Side-chain swaps in a nanobody against thioredoxin

The target is thioredoxin from Pseudomonadota: MISQLTSGNFDMAVRNAPGVHVIRFWAEWCHPCRVMQPMFEQAADELNRLVHFAEVNIDESPALANEFGVMSIPTMVVVRDGKPVARTVGALPKSAITQLAMSHLG

The starting nanobody, numbered sequentially along its chain, is: DVQLVESGGGVVQPGGSLRLSCVASGYTVSGSHHGWYRQAPGKEREKVAHITEDGKTSYADSAKGRFTISRDESKNTVYLQMNSLRPEDTAAYYCRAVVDENGKLYWGQGTLVTVSS

This is the structural model for those sequences.
Amino acid sequence: MISQLTSGNFDMAVRNAPGVHVIRFWAEWCHPCRVMQPMFEQAADELNRLVHFAEVNIDESPALANEFGVMSIPTMVVVRDGKPVARTVGALPKSAITQLAMSHLG
Amino acid sequence: DVQLVESGGGVVQPGGSLRLSCVASGYTVSGSHHGWYRQAPGKEREKVAHITEDGKTSYADSAKGRFTISRDESKNTVYLQMNSLRPEDTAAYYCRAVVDENGKLYWGQGTLVTVSS
């Protein structure tokens, strides 16, 4: 399951939550975001019990995008126990998404 | 080289009006997405208004009925007309462009609006 994040739920869902969170920043107009979406969904299904997957729509939540310095989408940020630990820019295949998420477990 | 330069900010009294301009270079404003955003000191940046490539507009609840986004293709400029201004509209206002669908965002450097008695 992929959580839909806004400024209103971000603290409870990510900042104040334990564990590894992979957050994808996206928008409706973004073609590479659409290409990546099924692969992000597949990675979330595979790691559902181990990693929390989430998305931020940057047009609806510009403050979150600004807080993380997002200047191009898609961008993924990995947050572990409330702290950003990694980021990637650009669409990635499923195996790269799962490898990124798993490298921060444990 | 895409560049956006905002102007038109200033100090006005409550109830007043301002028109902000965002002059674009490096692309034509027709066929592109644009938005205005604002950030008050100590607050989060927030959406004010968007205009799509085909001219469809949308507004934050705080701006509806008072602000209008538009484009003037002959001047390659995007505008924000702000009427019935309130002290809570005080902020730096930023123009954002999305020139194509490849995911890159372009921002201007901002123009300051102060609404005070």
């Amino acid at each position: 399951m992929i959580s839909q994040l806004t400024s209103g739920n971000f603290d409870m869902a990510v900042r104040n939550a334990p564990g590894v969170h992979v957050i994808r920043f996206w928008a409706e107009w973004c073609h590479p975001c659409r290409v990546m979406q099924p692969m992000f969904e597949q990675a979330a299904d595979e790691l559902n019990r181990l990693v929390h997957f989430a998305e931020v729509n940057i047009d609806e939540s510009p403050a979150l995008a600004n807080e993380f310095g997002v200047m191009s989408i898609p961008t993924m940020v990995v947050v572990r126990d409330g702290k950003p630990v990694a980021r990637t820019v650009g669409a990635l295949p499923k195996s790269a998404i799962t490898q990124l998420a798993m490298s921060h477990l444990g | 080289d895409v560049q956006l330069v905002e102007s038109g900010g200033g100090v006005v009294q409550p109830g007043g009006s301002l028109r902000l301009s965002c002059v674009a270079s490096g692309y034509t404003v027709s066929g592109s997405h644009h938005g205005w955003y604002r950030q008050a000191p100590g607050k989060e940046r927030e959406k004010v208004a968007h205009i799509t490539e085909d001219g469809k507009t949308s507004y934050a609840d705080s701006a509806k009925g008072r602000f209008t986004i538009s484009r003037d293709e002959s001047k390659n400029t995007v505008y924000l007309q702000m009427n019935s201004l309130r002290p809570e509209d005080t902020a730096a206002y930023y123009c954002r462009a999305v020139v194509d669908e490849n995911g890159k965002l372009y921002w201007g450097q901002g123009t300051l609006v102060t609404v005070s008695s």

Every structure and every effect on binding described here is computed, not measured.

What do D100T and E101D do in the nanobody's CDR3 loop? Predicted affinity falls, so the starting design remains the running best. Originally, Asp100 grazes target Trp29, while Glu101 rests against target His31 and shares a backbone hydrogen bond with it. The variant cannot be placed reliably, so its contacts offer no explanation.

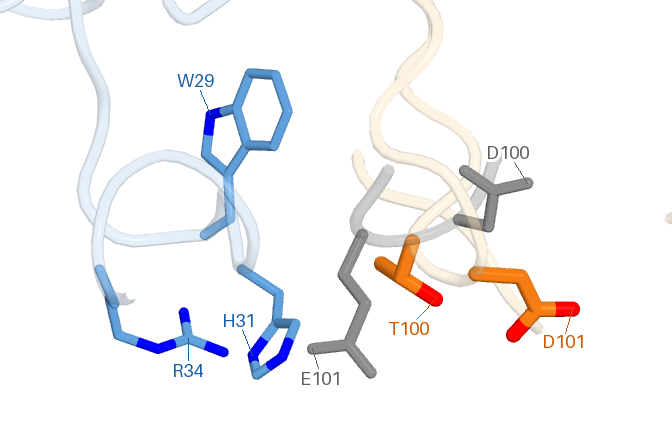
D100T and E101D are overlaid on the earlier pose near target Trp29 and His31, with old side chains gray, new ones orange and target residues blue. Throughout, dashed lines are the polar contacts of just the one model drawn; the text follows the consensus of the predictions, so the two can differ.

How about G103Y and L105I, further along CDR3? Predicted affinity is far higher, and this variant becomes the running best. Tyr103 keeps glycine's backbone hydrogen bond to target Ile73 and adds packing against target Trp29, Cys30, Pro32 and Ile73. Ile105 retains leucine's contacts with target Ile58 and Met71, including a backbone bond to the latter, but trades Trp29 for Ser72.

Elsewhere, the nanobody's His33 gains a hydrogen bond to target Trp29, its Trp107 moves from target Met71 to Pro62, and its Glu101 loses the bond to target His31. An aromatic ring covering a largely nonpolar patch is a plausible source of the gain, though the two swaps cannot be credited separately.

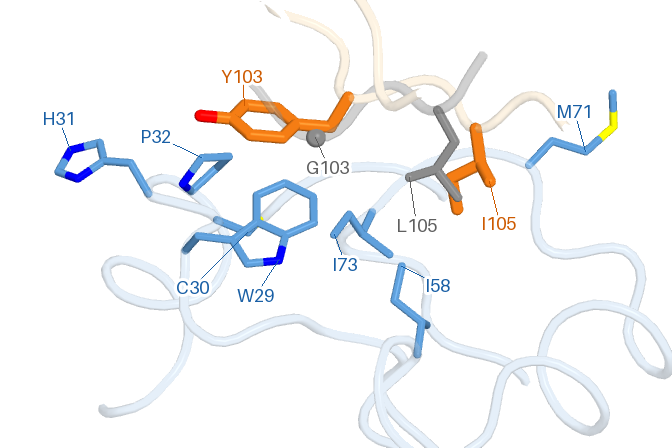
G103Y and L105I appear with target Trp29, Cys30, Pro32, Ile58, Met71 and Ile73.

Do the CDR3 swaps D100A and K104R make a difference? Predicted affinity is about the same, and neither is kept. Arg104 lies against target Ser72, where lysine only brushes Met71 and Ser72, but the closer contact brings no evident benefit. Position 100 has no lasting contact either way.

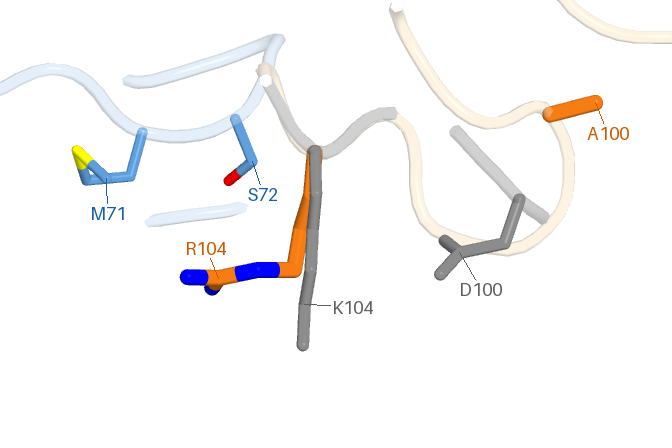
D100A and K104R are shown with target Met71 and Ser72.

What if D100A is paired with its neighbor V99L? This variant outperforms the running best in silico, and both swaps carry forward. Neither position touches the target consistently before or after, so contacts do not explain the gain. An effect on the shape of CDR3 is one possibility.

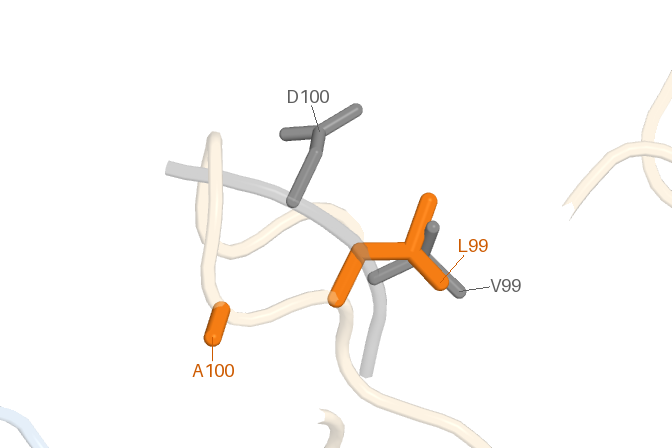
V99L and D100A are shown with no target residue near enough to draw.

What comes of T28E in CDR1 together with K104R? Predicted affinity is essentially unchanged, so the running best stands. The new negative charge at position 28 has no regular partner on the target, nor does the threonine it replaces. Arg104, like lysine, just skims target Met71 and Ser72.

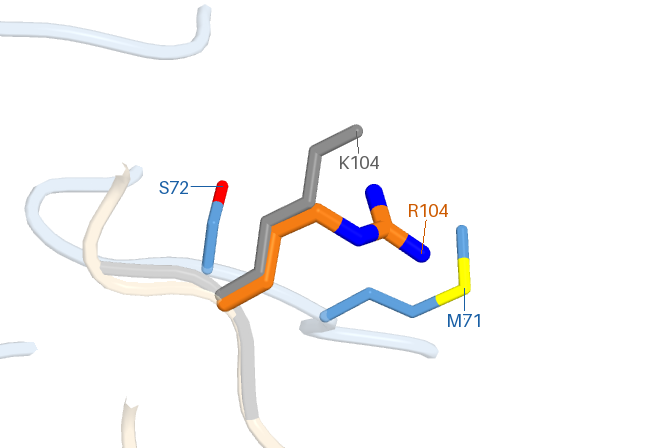
K104R appears beside target Met71 and Ser72.

How does CDR3 respond to R96Y and I105L? The variant is predicted to bind more weakly and is dropped. Arg96 forms a salt bridge with target Asp59, whereas the uncharged Tyr96 leans on target Pro62. Leu105 keeps isoleucine's contacts and adds target Ile73. In the framework, Tyr37 picks up target Ala63 and Asn66, but Glu44 loses its hydrogen bond to target Ser7 and approaches the similarly charged target Asp11. Poorer charge matching may contribute.

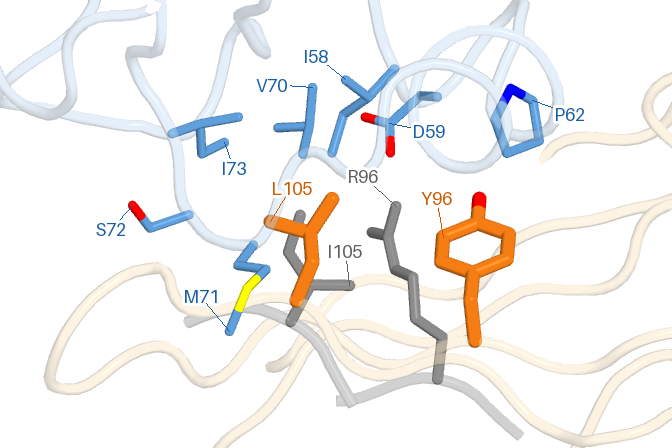
R96Y and I105L are drawn with target Asp59, Pro62, Met71 and Ile73.

And R96S with I105V at the same positions? These swaps are expected to reduce affinity sharply and are not kept. Serine lacks the charge to pair with target Asp59, and valine offers less surface to target Ile58 and Met71. With no dependable model of this complex, those explanations remain guesses.

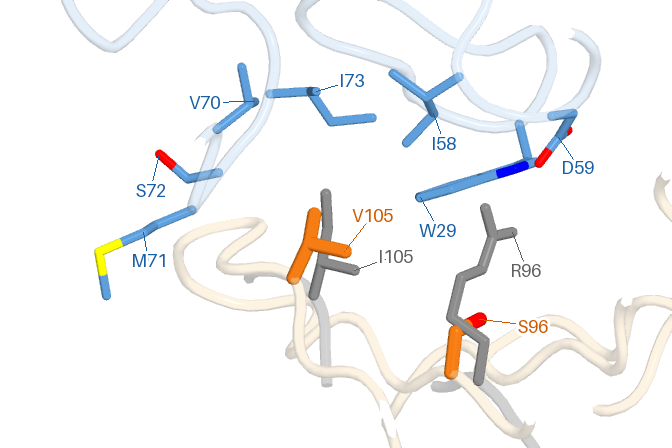
R96S and I105V are shown with target Ile58, Asp59 and Met71.

What happens when H33L in CDR1 accompanies K104R? Predicted affinity is much lower, and the running best stays. Leu33 touches target Trp29 as histidine does, and position 104 remains peripheral, but framework Lys47 loses its salt bridge to target Glu60. Since K104R appears in two neutral variants, suspicion falls on H33L: histidine's flat, polar ring may suit tryptophan better than leucine's branched chain.

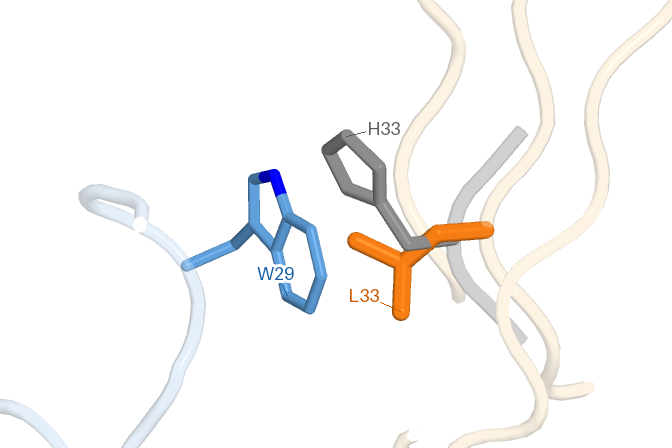
H33L is drawn beside target Trp29.

Where do Y103V and I105Q lead? The variant underperforms in silico and is set aside. The nanobody shifts on the target: Val103 gives up tyrosine's contacts with target Trp29, Cys30 and Pro32 and takes over position 105's place at target Ile58 and Met71, backbone bond included. Gln105 instead hydrogen-bonds to the backbone of target Pro62. This suggests that the patch around Met71 prefers a nonpolar occupant.

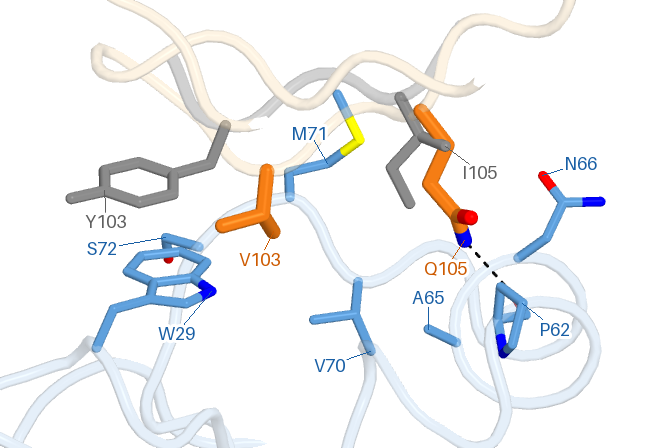
Y103V and I105Q appear with target Pro62, Val70 and Met71, with the old nanobody overlaid on the new pose.

What about Y103K with I105T? Predicted affinity falls steeply, and both swaps are discarded. A flexible, charged chain replaces the ring beside target Trp29 and Pro32, and a smaller, polar residue replaces isoleucine beside target Met71. Lost hydrophobic packing is a reasonable inference, although the variant's placement is too uncertain to confirm it.

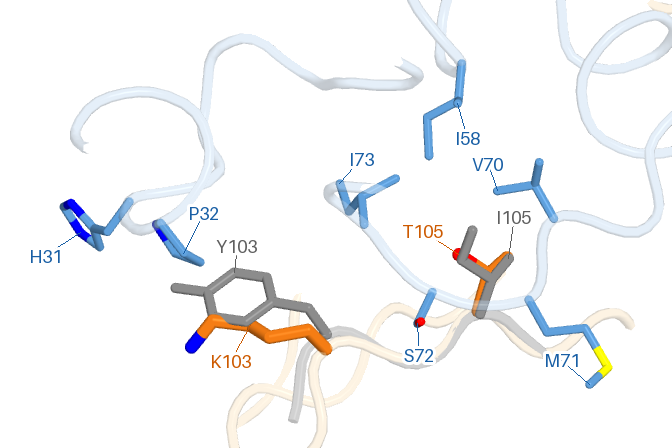
Y103K and I105T are overlaid on the earlier pose near target Pro32, Met71 and Ile73.

How do H33P and I105L fare? This variant is predicted to bind far more weakly, leaving the running best in place. Pro33 still meets target Trp29, and Leu105 preserves isoleucine's contacts, so the contacts do not account for the drop. Proline lacks histidine's aromatic ring and constrains the backbone, either of which could matter.

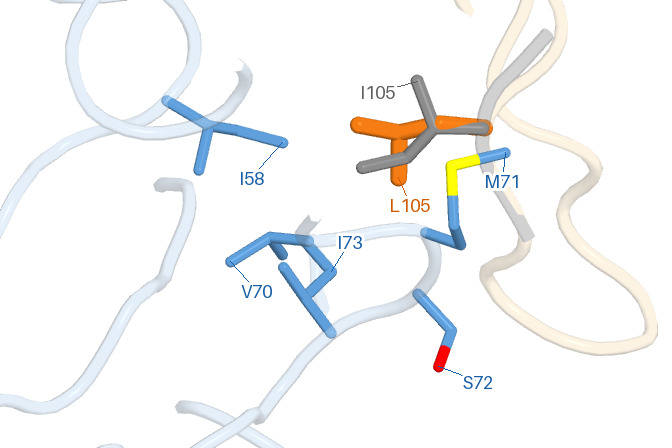
I105L is shown with target Ile58, Met71 and Ser72.

What is the effect of S30G in CDR1 plus I105M? The pair is expected to reduce affinity greatly and is not carried forward. Neither serine nor glycine at position 30 holds a target contact. Met105 stays on target Ile58 and Met71 while exchanging Ser72 for Val70, a modest change that leaves so large a loss unexplained.

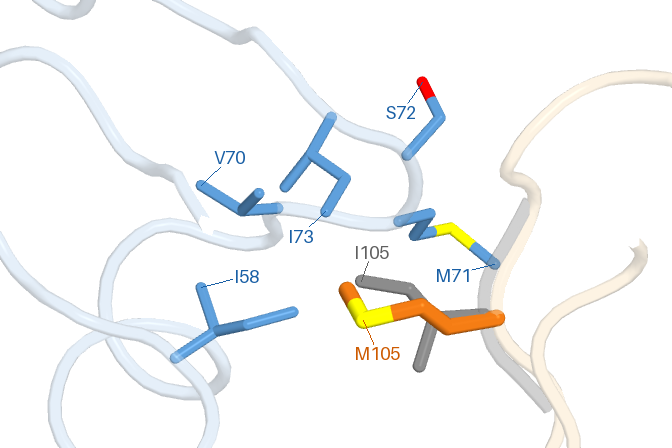
I105M appears among target Ile58, Val70, Met71 and Ser72.

What if I105M comes with R96N? Predicted affinity holds roughly level, and the running best is retained. Asn96 gives up the salt bridge to target Asp59, while Met105 still sits against target Ile58 and Met71. The nanobody's Lys47 trades its bridge with target Glu60 for contact with Asp59, and its CDR2 residues His50 and Thr52 engage target Trp29. These new contacts may compensate; evidently neither Arg96 nor Ile105 is indispensable in the predictions.

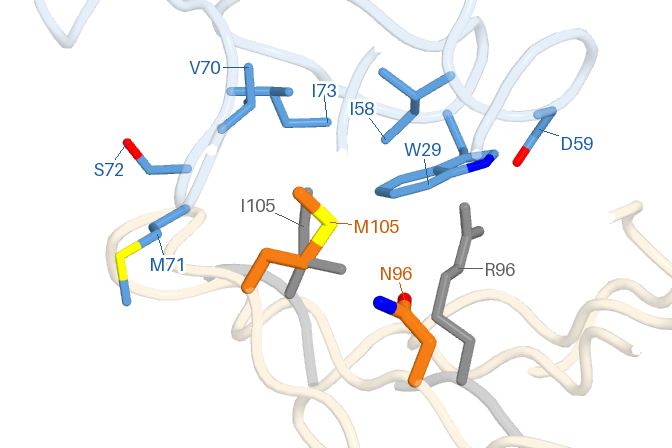
R96N and I105M are drawn with target Trp29, Ile58, Asp59 and Met71.

How does Y103V do alongside I105W? It underperforms by a wide margin in silico, and the pair is dropped. No trustworthy pose emerges. Valine probably cannot cover tyrosine's patch around target Trp29 and Pro32, and tryptophan may be too bulky for isoleucine's place beside target Ile58 and Met71.

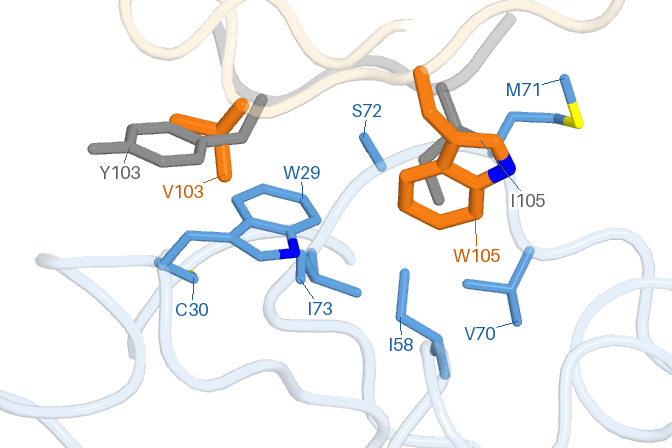
Y103V and I105W are shown with target Trp29, Cys30, Ile58 and Met71.

What do G31I and H33L do in CDR1? Predicted affinity is far lower, so neither is adopted. Position 31 makes no stable contact before or after, and Leu33 remains against target Trp29. Yet the nanobody's Lys47, Ile105 and Trp107 lose contacts with target Glu60, Ile58 and Pro62, respectively. Both Leu33 variants lose that Lys47 salt bridge, hinting that His33 helps seat the wider interface.

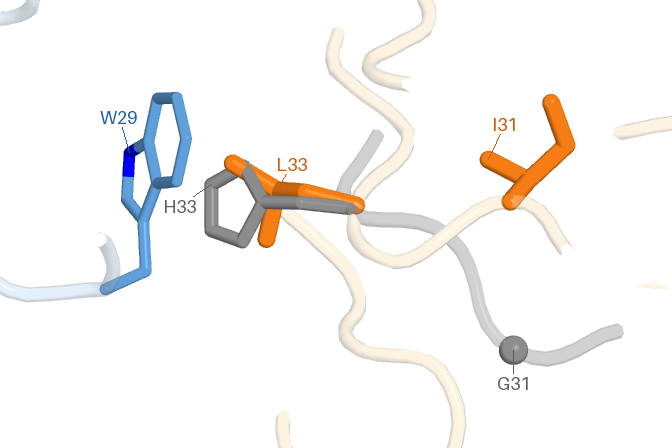
G31I and H33L appear with target Trp29.

What follows from S32A in CDR1 and T52S in CDR2? Predicted affinity rises, making this variant the running best. Neither position holds a steady target contact before or after, but the nanobody's His50 gains a hydrogen bond to target Trp29. The smaller side chains may let their neighbors settle into place, though either swap could be responsible.

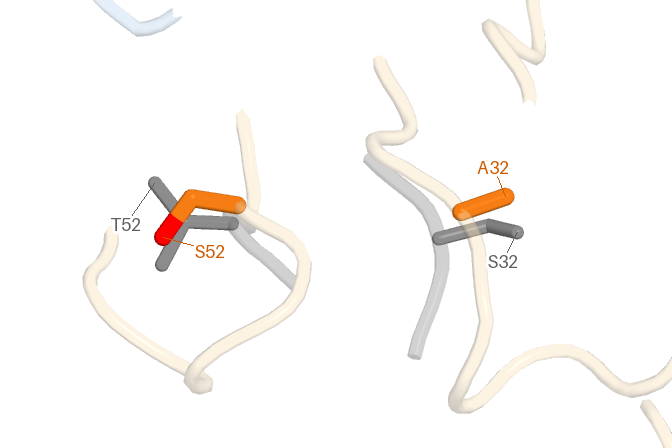
S32A and T52S are shown with no target residue close enough to include.

That variant is the best overall. It carries S32A, T52S, V99L, D100A, G103Y and L105I, has a confidently modelled interface, and is predicted to bind far more tightly than the starting nanobody.

Its sequence is: DVQLVESGGGVVQPGGSLRLSCVASGYTVSGAHHGWYRQAPGKEREKVAHISEDGKTSYADSAKGRFTISRDESKNTVYLQMNSLRPEDTAAYYCRAVLAENYKIYWGQGTLVTVSS

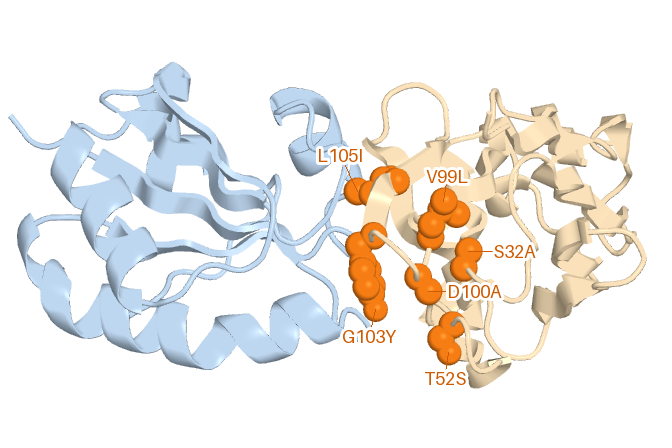
The whole final complex shows thioredoxin in pale blue and the nanobody in pale orange, with side chains that differ from the start as orange spheres.

For this thioredoxin, the predictions favor a CDR3 whose backbone hydrogen-bonds to target Met71 and Ile73. They favor an aromatic tyrosine at nanobody position 103, covering target Trp29, Cys30 and Pro32, and a medium-sized hydrophobic residue at 105, with isoleucine the best supported. Target Trp29 is further enclosed by the nanobody's His33, His50 and Val98, while its Tyr37 and Trp107 rest on target Pro62. Positive charges at nanobody positions 96 and 47 complement target Asp59 and Glu60, although one variant loses both bridges at no clear cost.

The swaps to avoid, each tested only as part of a pair, are leucine or proline at 33, valine or lysine at 103, and small, polar or very bulky residues at 105. Modest changes just outside the contact surface are worth exploring, since the pairs at 99 and 100 and at 32 and 52 are both expected to enhance affinity.